Nanobody substitutions against PilW

The surface covered by the nanobody was a largely helical face of PilW, a type IV pilus biogenesis/stability protein from Flavobacterium. It mixed aliphatic and aromatic side chains with polar and acidic ones. All structures and outcomes here are computed predictions, untested by experiment.

Target sequence, possibly a single domain: MKTNLILTLILFCTLFLNSSYSQGSSRKTDYETSYNYALKLLINGDYDNSLVQINKSLKLNPTNADSYYVKGNIYEGKMDYQNALFNYKKAIQLNSNHIDATMKAAIIYGKMNDKPNACLYFKKACNLGNDDACTGYKRFCN

Starting nanobody: QVQLVETGGGLVQPGGSLRLSCTASGFFVSSSIMTWYRQAPGKQRELVAVIISSSGRTNYTDSVRGRFTISRDNTKNMVYLQMNSLKPEDTAVYYCNVVFSDSWGQGTQVTVSS

In silico complex, binder last:
């Protein structure tokens, strides 16, 4: 009984350590793998499967601003502007210097006929250094 | 309306270089995920390179990695594909595009032959 307990404990510890290491390594690998698959699917116009993959990536790394930017692009491709905007703003929240997400938010607000917010985000993207946003602000907001 | 015009193709010998240009209109390159594709005779169009505007992050199909470079010039609303160490299997019509677009330009022919 004592020999079986010691062997059982050693085996359990080995399985636990390997499981934790494998799970941690798999989680990091799945994050980047799922992100890259989501991008490939987005580029090919497979928005539903792209959304599945980017959500899998975000489950493993929920604070990656670029992942929310990609998710915003997926919803934009589906013409779901409210969800596109939500995800672009999440990317901005996670990285306030995310120029491209800021410019996208401005464009989406414009498509939604929300001129006050479109102008706010055009000015913000312009101040971050997007010259196209500066042009958009001057023409759309004045 | 999305419009894409590819230029810079031509006939080159193996080991040579070409720089393809893509002039975009109807959208801002500076806020877009831009792509290059190629289509060899009798083959399906395949993704060659992508540039993600938010990070400057690029990716390439394995057969061109290390030889081709995608880049952009936001002030000119243009995307480029620098192709080095060209091989006969790179012979194709090359197209740029942007995600969400079903509009394609005429493409530009690249022919690599001795």
């Amino acid at each position: 009984m004592k020999t079986n307990l010691i062997l059982t404990l050693i085996l359990f510890c080995t399985l636990f350590l390997n499981s934790s290491y494998s799970q941690g390594s798999s989680r990091k690998t799945d994050y980047e793998t799922s992100y890259n698959y989501a991008l490939k699917l987005l580029i090919n116009g497979d928005y539903d499967n792209s959304l599945v993959q980017i959500n899998k990536s975000l489950k493993l790394n929920p604070t990656n601003a670029d992942s929310y930017y990609v998710k915003g692009n997926i919803y934009e491709g589906k013409m779901d502007y409210q969800n596109a905007l939500f995800n672009y703003k999440k990317a901005i929240q996670l990285n306030s210097n995310h120029i491209d997400a800021t410019m996208k938010a401005a464009i989406i607000y414009g498509k939604m006929n929300d001129k006050p917010n479109a102008c706010l985000y055009f000015k913000k993207a312009c101040n971050l250094g997007n010259d196209d946003a500066c042009t958009g602000y001057k023409r759309f907001c004045n | 309306q999305v419009q894409l015009v590819e230029t810079g193709g031509g006939l080159v010998q193996p080991g040579g270089s070409l720089r393809l240009s893509c002039t975009a209109s109807g959208f801002f390159v500076s806020s877009s995920i831009m792509t290059w594709y190629r289509q060899a005779p009798g083959k399906q169009r395949e993704l060659v390179a992508v540039i993600i505007s938010s990070s400057g992050r690029t990716n390439y199909t394995d057969s061109v990695r290390g030889r081709f470079t995608i880049s952009r010039d936001n002030t000119k609303n243009m995307v480029y594909l620098q192709m080095n160490s060209l091989k006969p299997e790179d012979t194709a019509v090359y197209y740029c595009n942007v995600v969400f677009s079903d509009s394609w330009g005429q493409g530009t022919q690249v022919t690599v032959s001795s």

Numbering runs sequentially along each chain, not by an antibody scheme. Each design was made from the best one up to that point, called the parent sequence, and compared with it. Substitutions are always in the binder, and the contact partners named for binder residues belong to the target.

Design 1. The substitution p.Ile52Trp replaced a CDR2 residue that lay against target Leu39. The variant was predicted to perform far worse than the parent sequence. It could not be placed reliably on the target, perhaps because the indole was too bulky for a space that suited isoleucine.

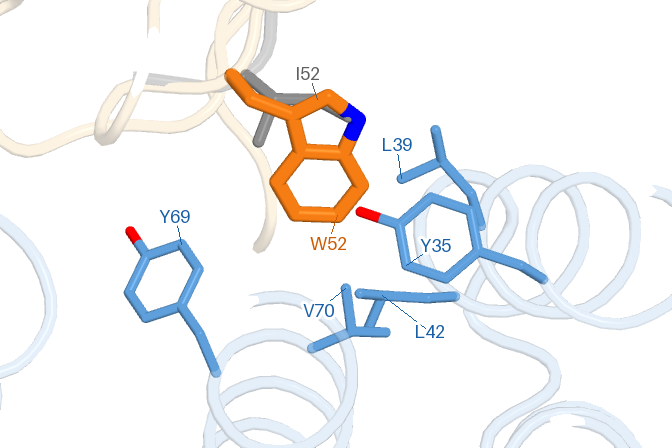
Close-up of p.Ile52Trp with target Tyr35, Leu39 and Tyr69, showing the old side chain in gray, the new one in orange and target residues in blue. Each close-up shows one of several predicted models, with close polar atoms joined by dashes; the text follows the consensus of the predictions, so the two can differ.

Design 2. In CDR1, p.Ile33Asn changed a side chain that rested on target Asn73. With this swap, the nanobody ended up a much weaker predicted binder. Its position on the target became uncertain. An amide near the hydrophobic Leu39, Leu42 and Ile43 of the target may have given up water without finding a good hydrogen-bond partner.

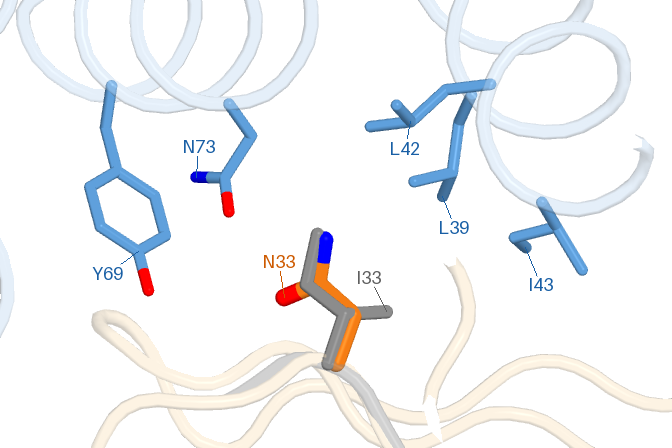
The p.Ile33Asn variant laid onto the earlier pose, with target Leu39, Leu42, Ile43 and Asn73.

Design 3. Here p.Ser31Thr and p.Ile52Leu were combined. Ser31, in CDR1, had touched target Met103 and made a backbone hydrogen bond to Lys104, while Ile52 had met Leu39. The pair left the nanobody a weaker binder in the prediction. No dependable binding mode emerged, and the loss could not be assigned to either substitution.

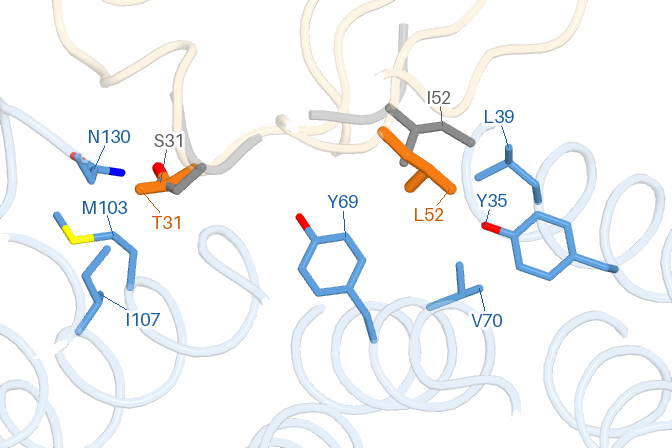
Close-up of p.Ser31Thr and p.Ile52Leu with target Leu39, Tyr69, Met103 and Ile107.

Design 4. The substitution p.Ser53Thr added a methyl group to a CDR2 residue that only grazed target Asp100. Predicted affinity moved downward. Thr53 made no lasting contact, and although binder Arg57 gained a salt bridge to Asp66, binder Phe28 left Met103, Ser31 lost its bond to Lys104 and Ile52 left Leu39. The branched side chain may have shifted the loops.

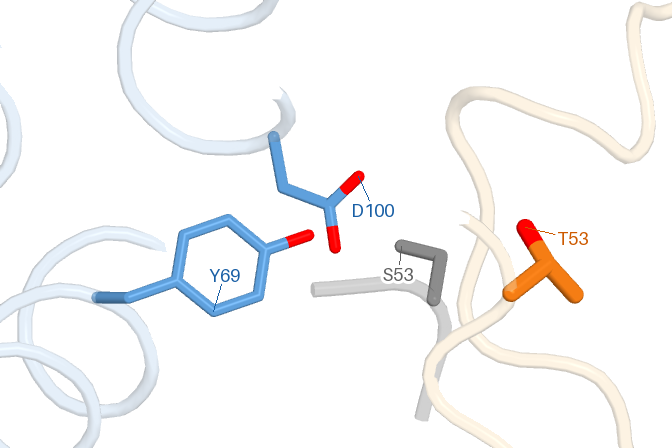
Close-up of p.Ser53Thr with target Tyr69 and Asp100.

Design 5. In CDR1, p.Phe28His replaced a ring that lay against target Met103 and Asp132. This binder was expected to bind far less avidly than the parent sequence. The complex could not be modelled with confidence. Imidazole is smaller and more polar than a phenyl ring, and was probably a poor partner for the methionine.

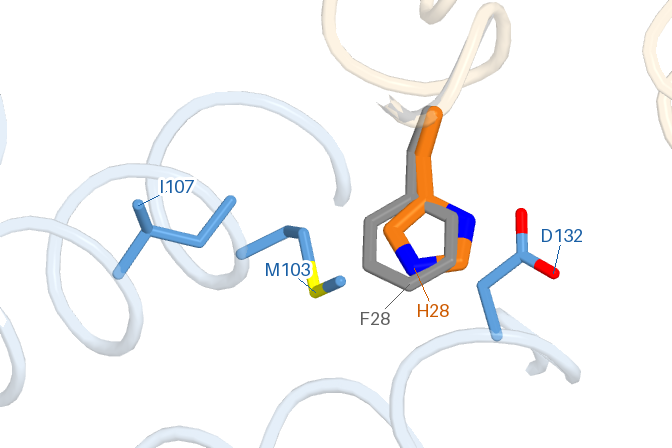
The p.Phe28His variant laid onto the earlier pose, with target Met103, Ile107 and Asp132.

Design 6. In CDR3, p.Val99Leu lengthened a side chain that had only just reached target Leu42 and Ile43. The variant was computed to bind far more strongly and became the parent sequence. Leu99 packed against Leu42, Ile43 and Asn73, probably filling a hydrophobic gap that valine left open. CDR1 also resettled: binder Phe28 exchanged Asp132 for Ile107 and Phe122, and the backbone hydrogen bond of Ser31 moved from Lys104 to Tyr69.

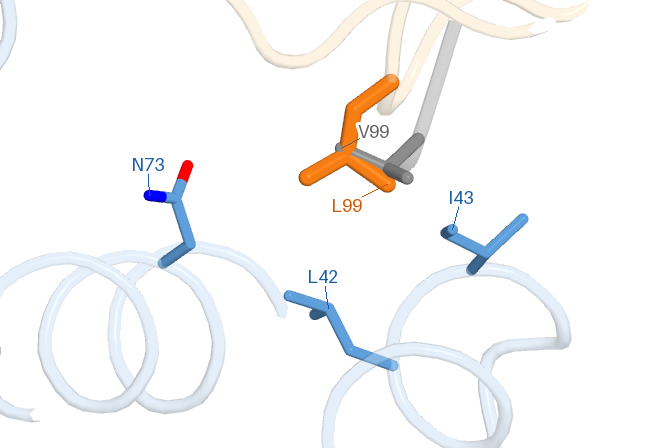
Close-up of p.Val99Leu with target Leu42, Ile43 and Asn73.

Design 7. The substitution p.Ile52Leu was made alone, at a residue that now rested on target Tyr69. Against the target, the variant was predicted to perform worse than the parent sequence. Leu52 touched both Leu39 and Tyr69, but binder Phe28 slipped from Ile107 and Phe122 to Asp132, and Ser31 lost its bond to Tyr69. Since the isomers are equal in size, shape was the likely cause.

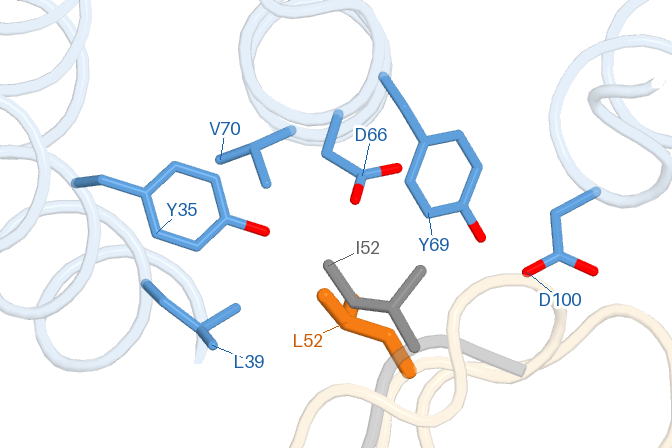
Close-up of p.Ile52Leu with target Tyr35, Leu39, Tyr69 and Val70.

Design 8. In CDR2, p.Asn59Gln extended an amide that lay against target Asn36. The variant ended up binding much like the parent sequence in the prediction and was not kept. Gln59 held the same contact, suggesting room for either amide. A new salt bridge from binder Arg57 to Glu32 and a hydrogen bond from binder Asn77 to Asp132 brought no evident benefit.

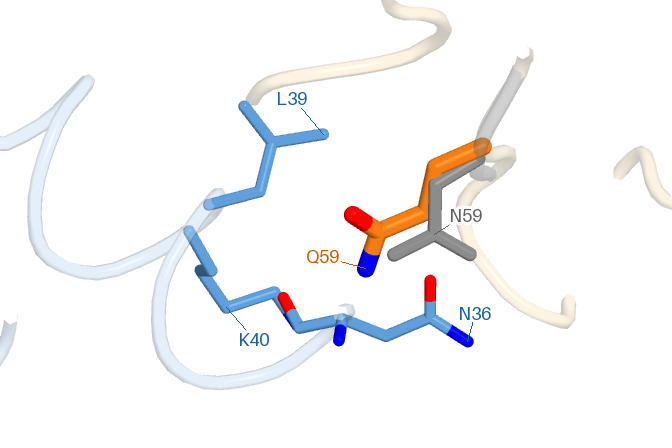
Close-up of p.Asn59Gln with target Asn36, Leu39 and Lys40.

Design 9. This design paired p.Phe28Leu with p.Ser31Thr. Phe28 had packed against target Met103, Ile107 and Phe122, while Ser31 had touched Asp100 and Met103 and bonded to Tyr69 through its backbone. The substitutions left a much weaker predicted binder. Leu28 lay against Asp132 instead, and Thr31 merely brushed its neighbours, although binder Leu47 picked up Lys40. CDR1 appeared to have loosened, but this design could not separate the two causes.

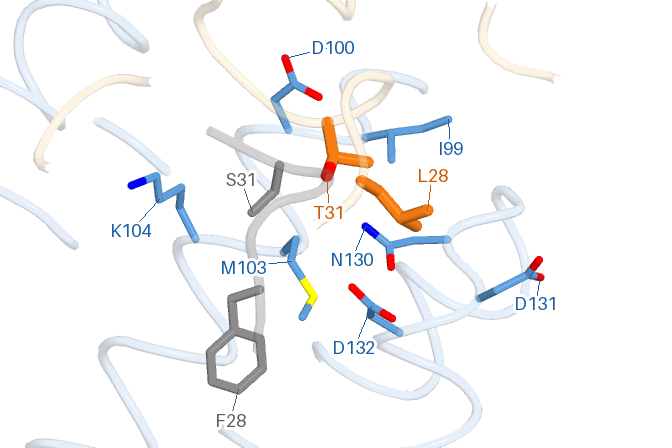
Close-up of p.Phe28Leu and p.Ser31Thr with target Asp100, Met103, Asn130 and Asp132.

Design 10. The substitution p.Phe28Leu was made by itself, removing the ring that met target Met103, Ile107 and Phe122. Computed affinity fell sharply. Leu28 again lay against Asp132, and binder Ser31 lost its bond to Tyr69. This substitution was therefore enough for a large loss without Thr31, probably because leucine lacked the reach and flat face to cover the patch.

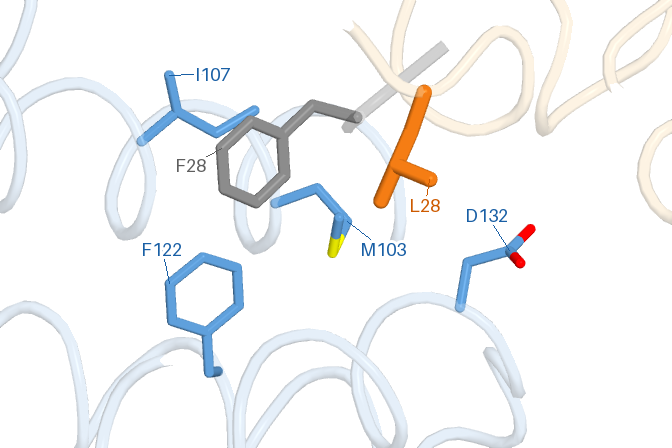
Close-up of p.Phe28Leu with target Met103, Ile107, Phe122 and Asp132.

Design 11. In CDR1, p.Ser32Lys put a long cation where serine had lightly touched target Tyr69 and Lys104. The binder was expected to bind far less avidly than the parent sequence. Lys32 formed a salt bridge with Asp132 and binder Tyr37 reached Ile43, but Phe28 abandoned Met103, Ile107 and Phe122 for Asp131 and Asp132. The ion pair apparently did not repay the lost hydrophobic packing.

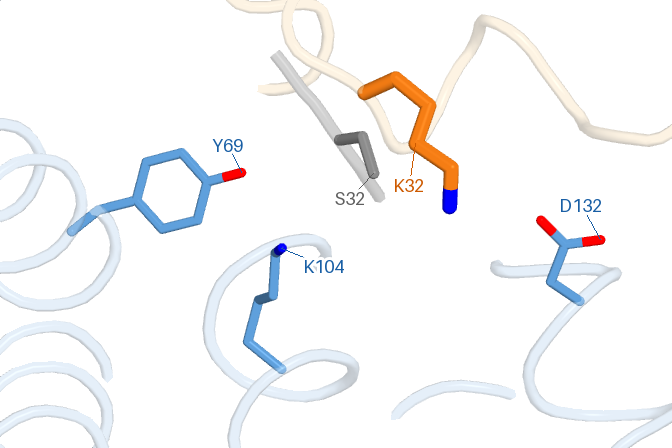
Close-up of p.Ser32Lys with target Tyr69, Lys104 and Asp132.

Design 12. Here p.Ser31Leu accompanied p.Ser55Lys. Ser31 had contacted target Tyr69, Asp100 and Met103, and Ser55, in CDR2, had hydrogen-bonded to Asp66. The variant was predicted to bind about as strongly as the parent sequence, which was retained. Leu31 packed against Met103 and Asp132, Lys55 formed a salt bridge with Asp66, and binder Ser53 bonded to Asp100. Binder Phe28 moved off its hydrophobic patch to Asp132 and Thr135. Gains and losses may have cancelled, though neither substitution was tested alone.

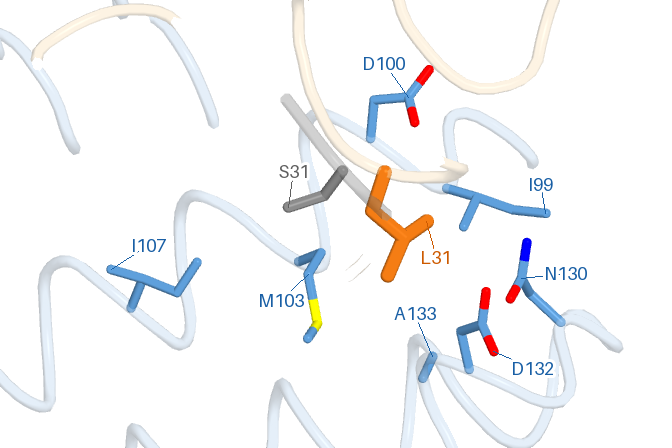
Close-up of p.Ser31Leu with target Asp100, Met103, Ile107 and Asp132.

Design 13. The substitution p.Ser32Asp placed an acid at the position that skimmed target Tyr69 and Lys104. In the prediction, it performed worse than the parent sequence. Asp32 hydrogen-bonded to Tyr69 but sat close to the like charge of Asp100. Binder Ser30 gained Lys104 and lost its bond to Asp132, Ser31 lost its bond to Tyr69, and Phe28 left Met103. Repulsion may have contributed, but since lysine also lost ground, a larger side chain of either charge seemed to disturb the loop.

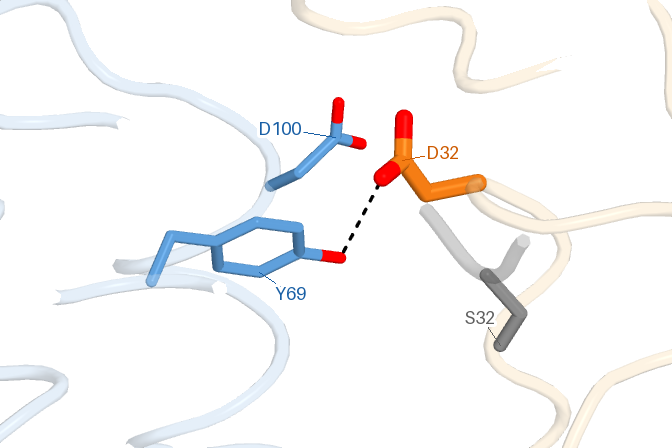
Close-up of p.Ser32Asp with target Tyr69 and Asp100, with the old binder laid onto the new pose.

Design 14. With p.Phe28Met, a flexible thioether replaced the ring on target Met103, Ile107 and Phe122. The nanobody ended up a far weaker binder by computation. Met28 lay against Asp132 and made a backbone hydrogen bond to it, while binder Ser31 lost its bond to Tyr69. As with leucine, hydrophobicity alone seemed insufficient to hold the patch.

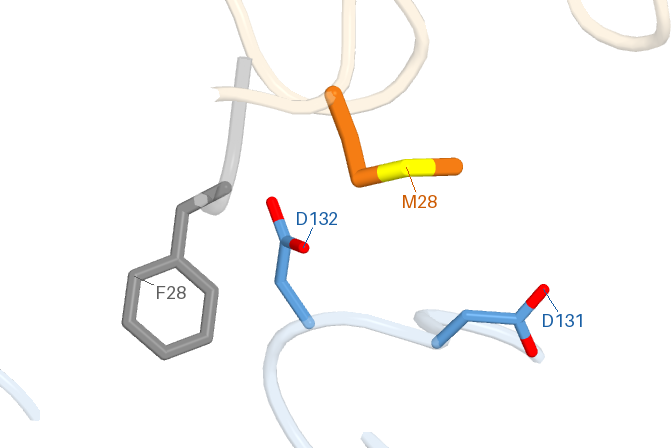
Close-up of p.Phe28Met with target Asp131 and Asp132, with the old binder laid onto the new pose.

Design 15. The substitution p.Phe28Tyr added a hydroxyl to the ring that contacted target Met103, Ile107 and Phe122. It left an about equally good predicted binder and was not carried forward. Tyr28 kept only Ile107 among those partners, with no other contact changes. Set beside histidine, leucine and methionine, this suggested that the position preferred a six-membered aromatic ring.

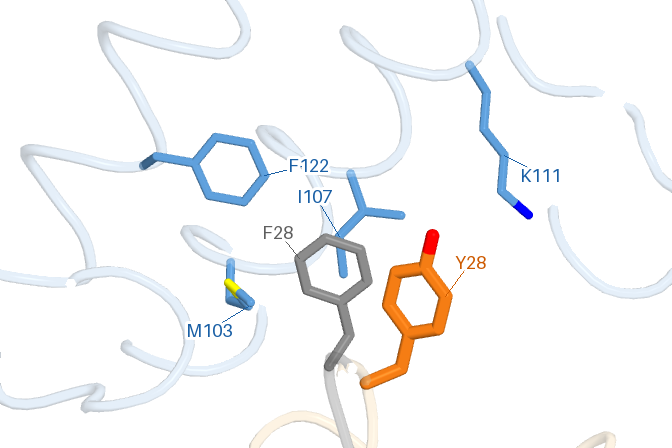
Close-up of p.Phe28Tyr with target Met103, Ile107, Lys111 and Phe122.

Design 16. In p.Ser31Asp, a carboxylate replaced the serine that touched target Asp100 and Met103 and bonded to Tyr69. Modelled affinity moved downward. Asp31 had no stable partner, although binder Ser53 gained a hydrogen bond to Asp100. A negative charge was probably unwelcome near target Asp100 and Asp132.

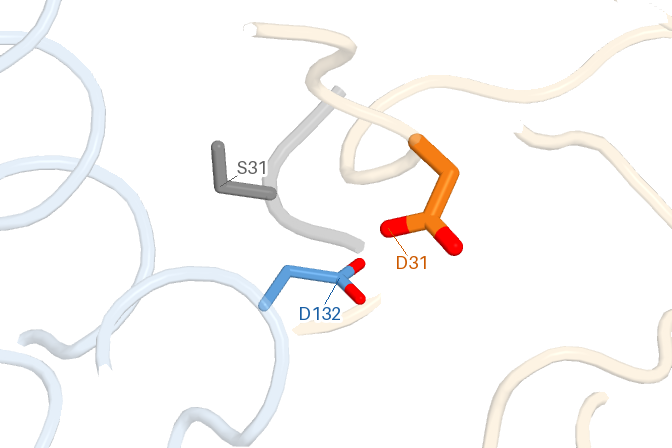
Close-up of p.Ser31Asp with target Asp132, with the old binder laid onto the new pose.

Design 17. In CDR2, p.Arg57His shortened a side chain that lay against target Tyr35 and Asp66. The binder was expected to bind more avidly, and it became the parent sequence. His57 stayed on Tyr35 and added a hydrogen bond to Asn36. Binder Ile33 gained Leu39 and binder Asn77 bonded to Asp132, while Leu99 lost Ile43. A compact ring able to both pack and hydrogen-bond may have suited this spot better than flexible arginine.

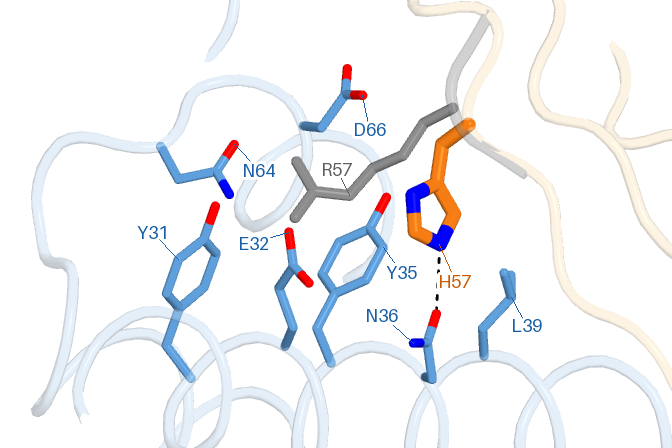
Close-up of p.Arg57His with target Tyr35, Asn36, Leu39 and Asp66.

Design 18. This design combined p.Met34Arg in CDR1 with p.Ser54Tyr in CDR2. Met34 had no regular target contact, and Ser54 had touched Asp100, hydrogen-bonding through both side chain and backbone. The variant was predicted to bind more strongly than the parent sequence and was kept. Arg34 also stayed off the target. Tyr54 retained the backbone bond, hydrogen-bonded to Asn95 and spread across target Asn95, Asn97, His98, Ile99 and Asp100. Binder Phe27 gained Met103 and Asp132, Leu99 regained Ile43, and Asn77 lost its bond to Asp132. The tyrosine's broad contact was a plausible explanation, but neither substitution was isolated.

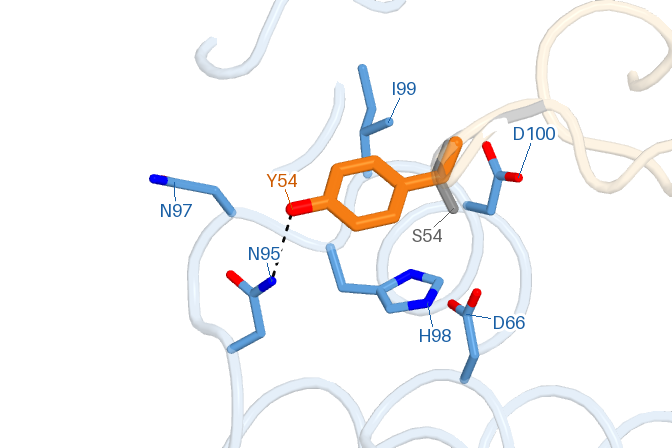
Close-up of p.Ser54Tyr with target Asn95, Asn97, His98, Ile99 and Asp100.

Design 18 was the best overall, carrying p.Met34Arg, p.Ser54Tyr, p.Arg57His and p.Val99Leu. It was predicted to bind far better than the starting nanobody, with a confidently modelled interface.

Final sequence: QVQLVETGGGLVQPGGSLRLSCTASGFFVSSSIRTWYRQAPGKQRELVAVIISYSGHTNYTDSVRGRFTISRDNTKNMVYLQMNSLKPEDTAVYYCNVLFSDSWGQGTQVTVSS

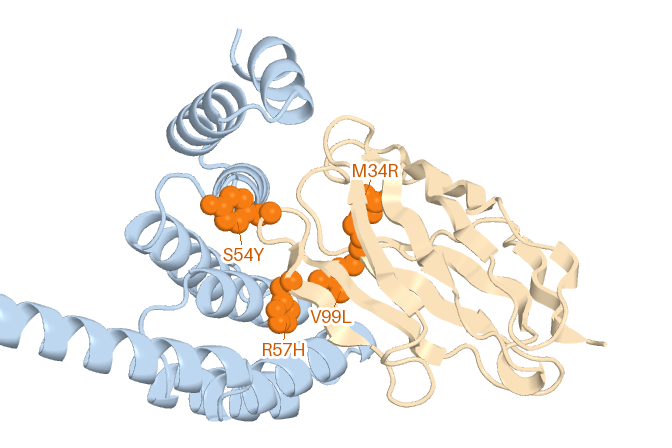
The whole final complex, with the target in pale blue, the binder in pale orange and side chains that differ from the start as orange spheres.

The predictions favored close hydrophobic packing over target Leu39, Leu42 and Ile43. Leucine at binder position 99 gave the largest gain, and Ile33, Thr35, Leu47 and Val50 completed that cover. Binder Ile52 rested on Tyr69, and binder Phe100, which was never varied, lay against Tyr47, Asn73, Glu76 and Gly77.

They also favored an aromatic ring on the target patch around Met103 and Phe122, with phenylalanine or tyrosine at binder position 28. In the final model Phe27 occupied that patch instead, so both positions deserve care. Small serines at binder positions 30 to 32 suited the adjoining surface, with Ser30 bonded to Asp132 and the Ser31 backbone to Tyr69. In CDR2, the favored arrangement had His57 at target Tyr35 and Asn36, Ser55 at Asp66, either amide at position 59 and, tested only alongside Arg34, Tyr54 on the loop around Asn95 to His98.

The predictions disfavored histidine, leucine or methionine at binder position 28, aspartate at 31, either charge at 32, asparagine at 33, tryptophan or leucine at 52, and threonine at 53. No design that added a salt bridge improved on its parent sequence, so fit and hydrophobic cover appeared to matter more on this surface than added ion pairs.